# Mutating a nanobody's CDR3 against ubiquitin-like modifier-activating enzyme 5

The target is ubiquitin-like modifier-activating enzyme 5 from Ecdysozoa.

Target sequence: FISRLMALKRMGIVNNYEKIREMSVAVVGVGGVGSVTAEMLTRCGIGKLILFDYDKVELANMNRLFFQPHQAGLSKVDAAAATLQNINPDVAIDTYNYNITTVDNFQKFCDTISTGSLTGGPVDLVLSCVDNFEARMAINTACNELNQKWFESGV

Starting nanobody, numbered sequentially like the target: QVQLVESGGGSVQAGGSLRLSCAASGSISSFKGMAWFRQAPGKGREGVAVIWGGEADSDAVKGRFTISQDNAKNTLYLQMNSLKPEDTAMYYCAAYRYNSGGKIELVPELVNYWGQGTQVTVSS

Predicted structure:
């Protein structure tokens, strides 16, 4: 029996999957939107994810389909990474649980997205999934200064 | 598929020493972190020691246990000295697949792979 991947390659579909396997994406904010986005990228076979969020998983905020009650109290990025690795163990995942808006951490963020890809260079895309103004401004500033391709998720 | 197999457990008198080993079916250098956990009867699994990014980090046993790894032998070790009856537990090898930029939390919920465990019994 030929594997499903080899069947897709014969039909020309695998070329798109091979390209996504080479991509590295930073997801800033792993809340409701960010966690679902990271899961979708993981299931599509993204090559690498870099996750930023300094919050912990809280029972009071467990309206999201991604986080589970037994993860309460854990770092959001580490809980997410463990879950995503179980979904697709081929995805490389780095986590950073610091606030990117502080002076000391802003430069770390810039350095990480500039060198953190699978190839040691810039990530291919930064996804801004934060819901506060200060964090959105920090991501905007970093990506503009670095000429980094980025998108902001809705509202 | 990653397989982790522990060995070296057994019975020992208080004050004694044991060295636990964990053999992996794949290269242990490919894991971002490896750890030892233990579970006493009626208790949850608790972290004992971790190697993360090649650096050992353990505060859990107050210097009595030392974690190390030998990449050439593809083996993780736990050297256990000055054993006490409260160290009696099932000991588990654990591996993490993701890379944390900070200090990893030694909790079972973040572990990606487990061994089957090896029993350590310390008699008074």
């Amino acid at each position: 029996f030929i594997s499903r991947l080899m069947a897709l390659k014969r039909m020309g579909i695998v070329n798109n999957y091979e390209k996504i396997r080479e991509m590295s994406v930073a997801v800033v904010g792993v809340g409701g939107v960010g966690s679902v986005t990271a899961e979708m990228l993981t299931r599509c076979g993204i090559g690498k994810l870099i996750l930023f969020d300094y919050d912990k998983v809280e029972l009071a905020n467990m309206n999201r389909l991604f986080f589970q009650p037994h993860q309460a109290g854990l770092s959001k990025v580490d809980a997410a990474a463990a879950t995503l690795q179980n979904i697709n163990p081929d995805v490389a995942i780095d986590t950073y649980n610091y606030n990117i808006t502080t002076v000391d951490n802003f430069q770390k963020f810039c350095d990480t997205i500039s060198t953190g890809s699978l190839t040691g260079g810039p990530v291919d895309l930064v996804l801004s999934c934060v819901d506060n103004f200060e964090a959105r401004m920090a991501i905007n500033t970093a990506c503009n200064e670095l000429n980094q391709k980025w998108f902001e998720s809705g509202v | 598929q990653v397989q982790l197999v522990e060995s070296g457990g057994g019975s020992v008198q208080a004050g004694g020493s044991l060295r636990l080993s964990c053999a992996a079916s794949g290269s242990i250098s490919s894991f971002k972190g490896m750890a030892w956990f233990r579970q006493a009867p009626g208790k949850g699994r608790e972290g004992v020691a971790v190697i993360w990014g090649g650096e050992a980090d353990s505060d859990a046993v107050k210097g009595r246990f030392t974690i190390s790894q030998d990449n050439a032998k593809n083996t993780l070790y736990l050297q256990m000295n000055s054993l006490k009856p409260e160290d009696t537990a099932m000991y588990y090898c654990a591996a993490y697949r993701y890379n944390s930029g900070g200090k990893i939390e030694l909790v079972p919920e973040l572990v990606n792979y487990w061994g089957q465990g090896t029993q350590v019994t310390v008699s008074s």

All structures and binding effects here are computed rather than measured, so they may be mistaken.

## The end of CDR3 and the target's loops

Bearing aspartate in place of Tyr113, the binder is predicted to bind with about unchanged strength. The tyrosine only grazes target Pro89, and the aspartate finds no steady partner. Binder Arg97 also loses its contacts with Pro89, which suggests that they contribute little. The starting design remains the current lead.

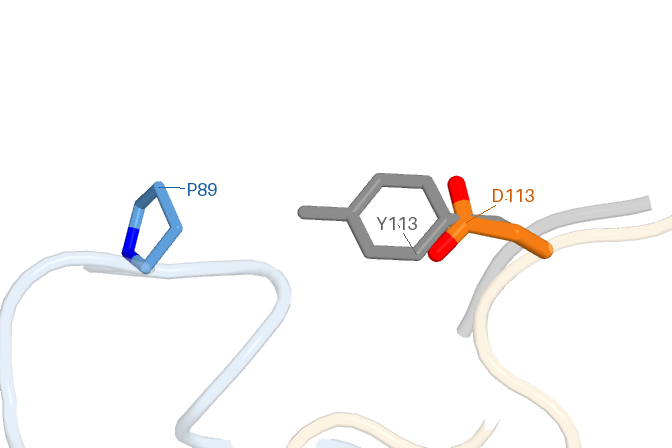
Aspartate in place of Tyr113 near target Pro89, with the old side chain gray, the new one orange and target residues blue. Each close-up shows one of several predicted models, with close polar atoms joined by dashes; the description keeps to bonds found in a majority of the models.

The computed binding call for tyrosine in place of Val107 is a loss. Both side chains rest against target Leu74, but binder Glu105 gives up its own contact with Leu74 and its hydrogen bond to the backbone of target Ser75. The larger ring may crowd this corner.

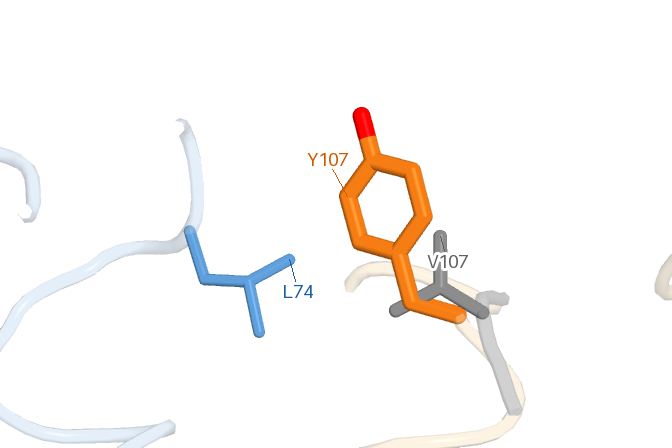
Tyrosine in place of Val107, beside target Leu74.

## The strand edge and the neighboring helix

The binder bearing leucine in place of Asn99 is expected to engage the target far less tightly than the current lead does. Asn99 pairs its backbone with target Ile93 and Thr95 and lies against Asp94. The mutant has no reliable pose, but a greasy side chain plausibly suits that acidic neighbor poorly.

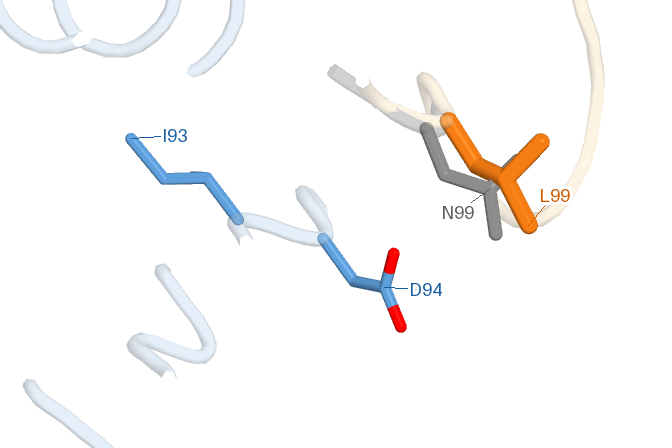
Leucine in place of Asn99, with target Ile93 and Asp94.

With leucine in place of Gly102 and serine in place of Asn112, the modelled complex is likely far looser than with the current lead. Gly102 has no steady contact, while Asn112 hydrogen-bonds to target Asn86. This design cannot be placed with confidence; lost glycine flexibility or serine's shorter reach could be responsible.

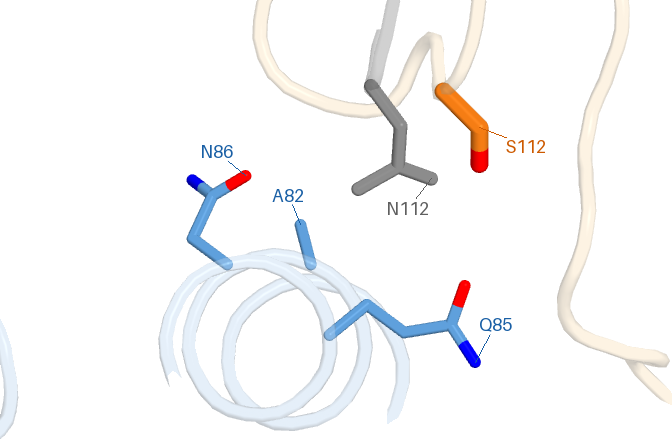
Serine in place of Asn112, with target Ala82, Gln85 and Asn86.

The predicted outcome for phenylalanine in place of Ser100, compared with the current lead, is a large loss. The serine just brushes target Asp78 and Thr95, between helix and strand. No dependable pose emerges, perhaps because the ring needs more room than this arrangement offers.

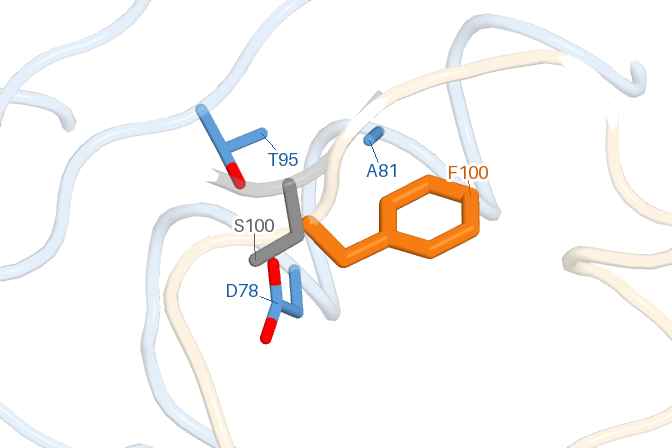
Phenylalanine in place of Ser100, with target Asp78, Ala81 and Thr95.

Bearing arginine in place of Asn99 and isoleucine in place of Leu110, the binder is predicted to bind much less strongly. Asn99 pairs with the target strand, and Leu110 covers target Leu74, Asp78 and Ala79. Arginine might seem a natural partner for target Asp94, yet no convincing complex forms, and either mutation could be at fault.

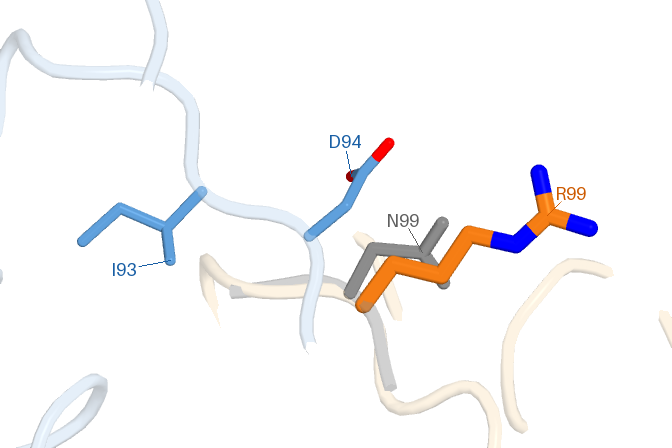
Arginine in place of Asn99, with target Ile93 and Asp94.

## Around target Asp78

The computed call for serine in place of Ile104 is a gain. Isoleucine hardly reaches target Asp78, whereas serine hydrogen-bonds to both Asp78 and Asn97, so a small hydroxyl seems a better match for this polar spot. Binder Gly102 also gains a backbone bond to target Thr95. Binder Tyr98 lets go of target Ala82, and binder Glu105 of target Leu74 and Ser75, but this design still becomes the current lead.

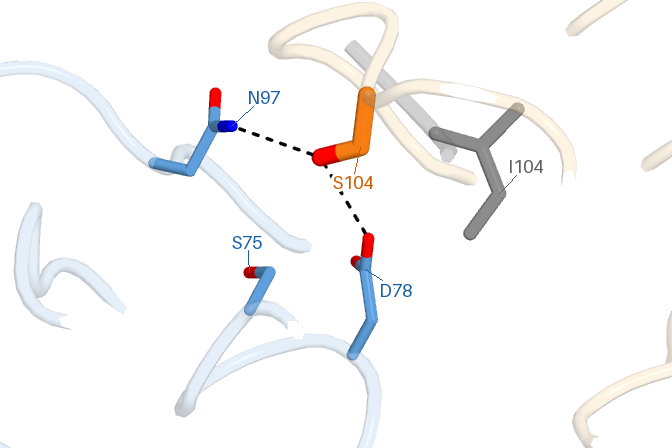
Serine in place of Ile104, with the old binder laid onto the new pose beside target Ser75, Asp78 and Asn97.

The binder bearing isoleucine in place of Ser104 and leucine in place of Val107 is expected to engage far less tightly than the current lead. The serine's hydrogen bonds disappear, along with the backbone bond from Gly102. Leucine touches target Leu74 as valine does, so the reversion is the more visible explanation, though leucine may add to the cost.

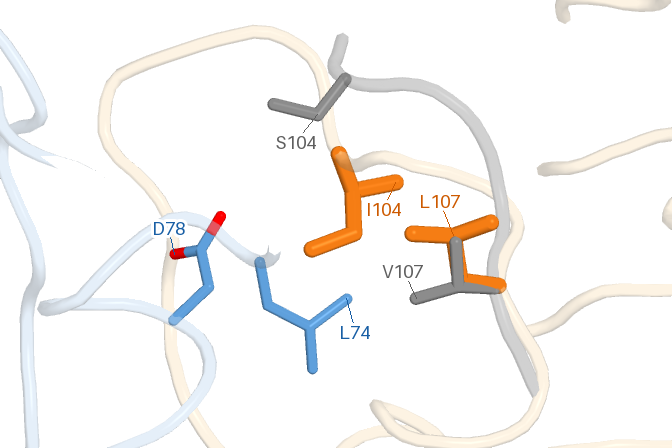
Isoleucine in place of Ser104 and leucine in place of Val107, with the old binder laid onto the new pose beside target Leu74 and Asp78.

With phenylalanine in place of Ser100 and glycine in place of Ser104, the modelled complex is likely looser. This time the ring settles against target Ala81 and Thr95, but the pose shifts and glycine makes no steady contact. Binder Arg97 stops packing against target Gln85 and Pro89, and binder Tyr98 leaves Asp78. New hydrogen bonds from binder Asn99 to the strand apparently fail to compensate.

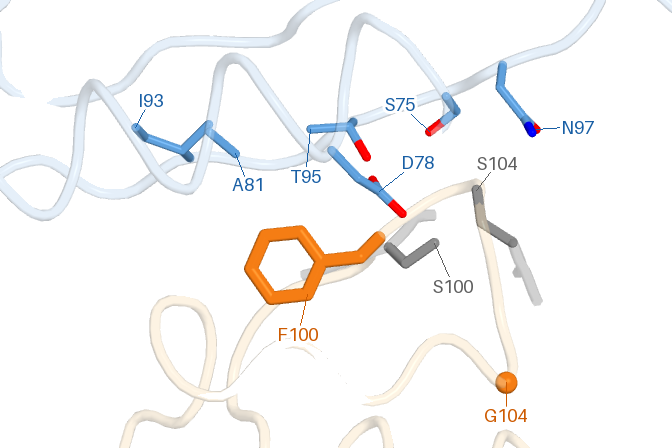
Phenylalanine in place of Ser100 and glycine in place of Ser104, with target Asp78, Ala81, Thr95 and Asn97.

## Across the helix and strand

Against the current lead, the predicted outcome for aspartate in place of Gly101 and asparagine in place of Ser104 is a large loss. Gly101 pairs with the backbone of target Thr95, and Ser104 bridges target Asp78 and Asn97. With no trustworthy pose, the cause is uncertain: the added charge may clash with nearby acids, or asparagine may be too long for the bridge.

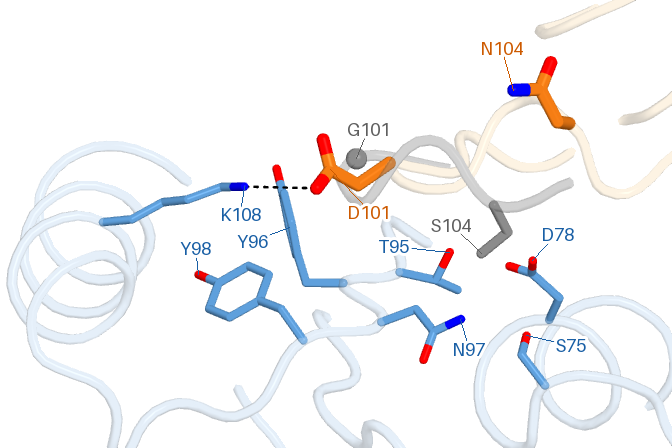
Aspartate in place of Gly101 and asparagine in place of Ser104, with target Asp78, Thr95, Tyr96 and Asn97.

Bearing tryptophan in place of Tyr98 and alanine in place of Gly101, the binder is predicted to bind more strongly. Tryptophan keeps the packing against target Asp78, Ala81 and Ile93, reaches Ala82, and hydrogen-bonds to Asp78, as suits a broad ring carrying an NH donor. Alanine preserves the backbone bond to target Thr95 and adds contact with Tyr96.

Binder Ser100 now bonds to Asp78 too, while Arg97 slips off target Pro89. Both mutations add contacts, so neither gets sole credit. They join Ser104 in the current lead.

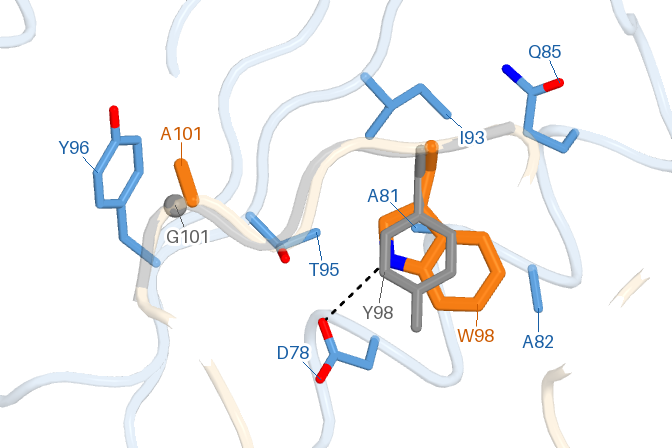
Tryptophan in place of Tyr98 and alanine in place of Gly101, with target Asp78, Ala81, Ala82, Ile93, Thr95 and Tyr96.

The computed call for lysine in place of Ser100 and threonine in place of Ser104 is a large loss. Both serines hydrogen-bond to target Asp78. Lysine offers an opposite charge and threonine keeps a hydroxyl, yet the design finds no reliable placement, which hints that size matters at one or both positions.

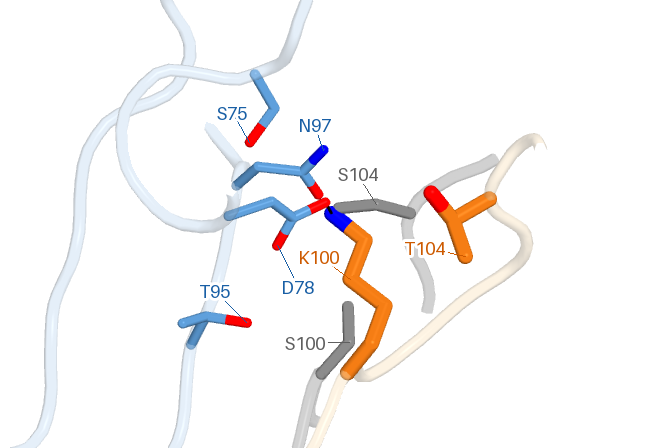
Lysine in place of Ser100 and threonine in place of Ser104, with target Ser75, Asp78, Thr95 and Asn97.

The binder bearing lysine in place of both Arg97 and Gly102 is expected to engage far less tightly than the current lead. Arg97 lies against target Gln85 and hydrogen-bonds to it, while Gly102 pairs with target Thr95. The new pose is too uncertain to read; lysine could lack arginine's reach, glycine's backbone freedom, or both.

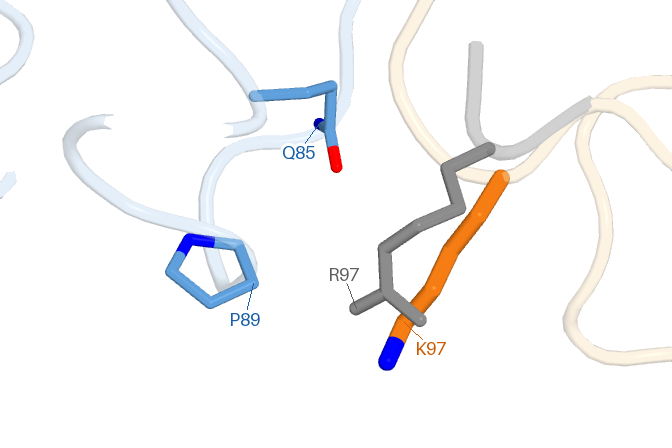
Lysine in place of Arg97, laid onto the earlier design's pose beside target Gln85 and Pro89.

With phenylalanine in place of Asn99, the modelled complex is likely far looser. Backbone pairing survives, but the hydrogen bond that asparagine makes to target Asp94 in the current lead is gone. Binder Trp98 and Ser100 also lose their bonds to target Asp78, and Trp98 leaves Ala82, so a change on the strand seems to unsettle the helix contacts.

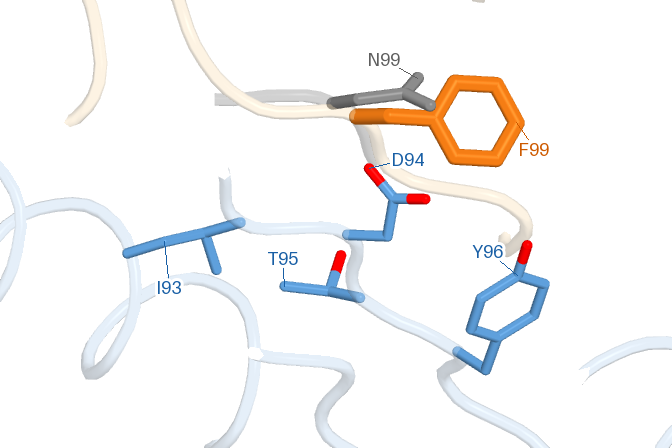
Phenylalanine in place of Asn99, along target Ile93 to Tyr96.

The predicted outcome for serine in place of Asn99 and glycine in place of Ala101, relative to the current lead, is a large loss. The backbone bonds again hold, but contacts with target Asp94 and Tyr96 vanish, as do the same three helix contacts. These residues may be too small to steady the loop, despite new contacts elsewhere with target Gln85 and Asn97.

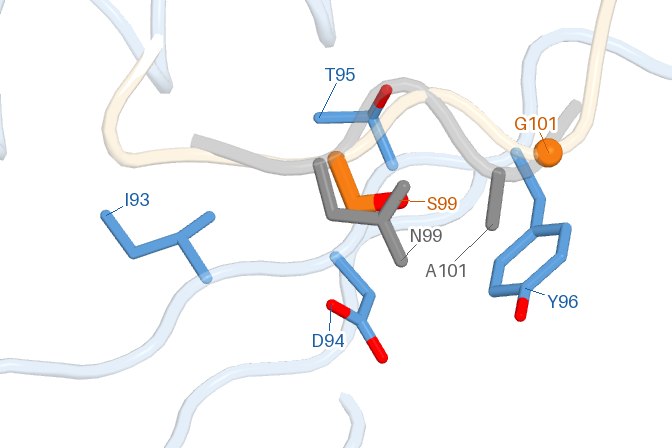
Serine in place of Asn99 and glycine in place of Ala101, along target Ile93 to Tyr96.

Bearing glutamate in place of Trp98, the binder is predicted to bind much less strongly. No credible pose results. The mutation removes the ring covering target Ala81, Ala82 and Ile93, and probably brings a repelling charge close to Asp78.

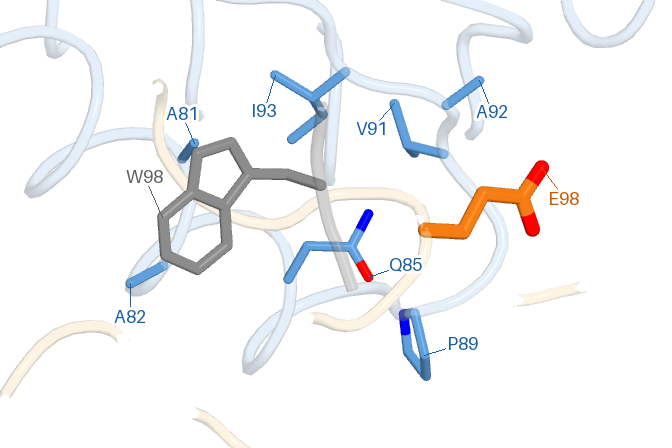
Glutamate in place of Trp98, laid onto the earlier design's pose beside target Ala81, Ala82, Gln85 and Ile93.

The computed call for glycine in place of Ala101 and phenylalanine in place of Gly102 is a large loss. The ring meets the target's Tyr96 and Tyr98, but position 102 forfeits its backbone bond to Thr95, and position 101 no longer touches Tyr96. Binder Trp98 trades target Ala82 for Gln85, and both it and Ser100 lose their bonds to Asp78. The aromatic contact appears a poor exchange for that network.

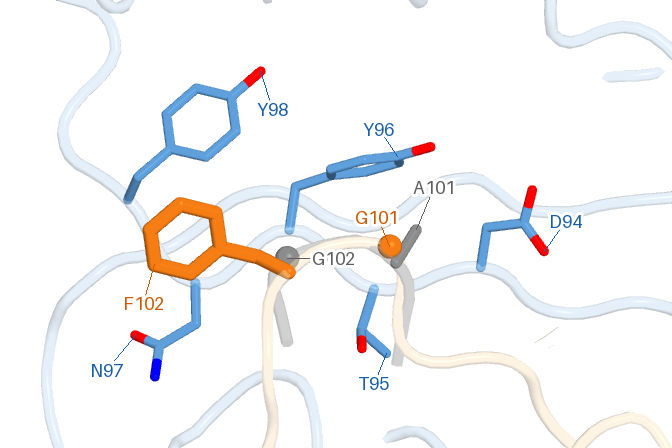
Glycine in place of Ala101 and phenylalanine in place of Gly102, along target Asp94 to Tyr98.

## The whole interface

The best design carries serine in place of Ile104, tryptophan in place of Tyr98 and alanine in place of Gly101. It is predicted to bind far better than the start, with moderate confidence in the modelled interface.

Final sequence: QVQLVESGGGSVQAGGSLRLSCAASGSISSFKGMAWFRQAPGKGREGVAVIWGGEADSDAVKGRFTISQDNAKNTLYLQMNSLKPEDTAMYYCAAYRWNSAGKSELVPELVNYWGQGTQVTVSS

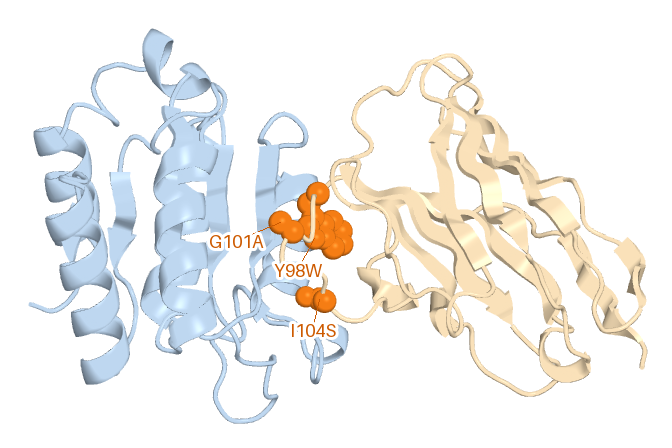
The final complex, with the target pale blue, the binder pale orange and side chains that differ from the start as orange spheres.

The predictions favor a CDR3 that pairs with the target strand while surrounding target Asp78 with neutral hydrogen-bond donors. On the binder, that means tryptophan at 98, small serines at 100 and 104, asparagine at 99 beside target Asp94, and compact alanine and glycine at 101 and 102. Binder Arg97 holds target Gln85, while the aliphatic Val107 and Leu110 cover target Leu74.

They disfavor hydrophobic replacements at 99, an acid at 98, and aromatic rings at 100 or 107. Larger residues at 102 and 104 also look risky, although most of that evidence comes from paired mutations.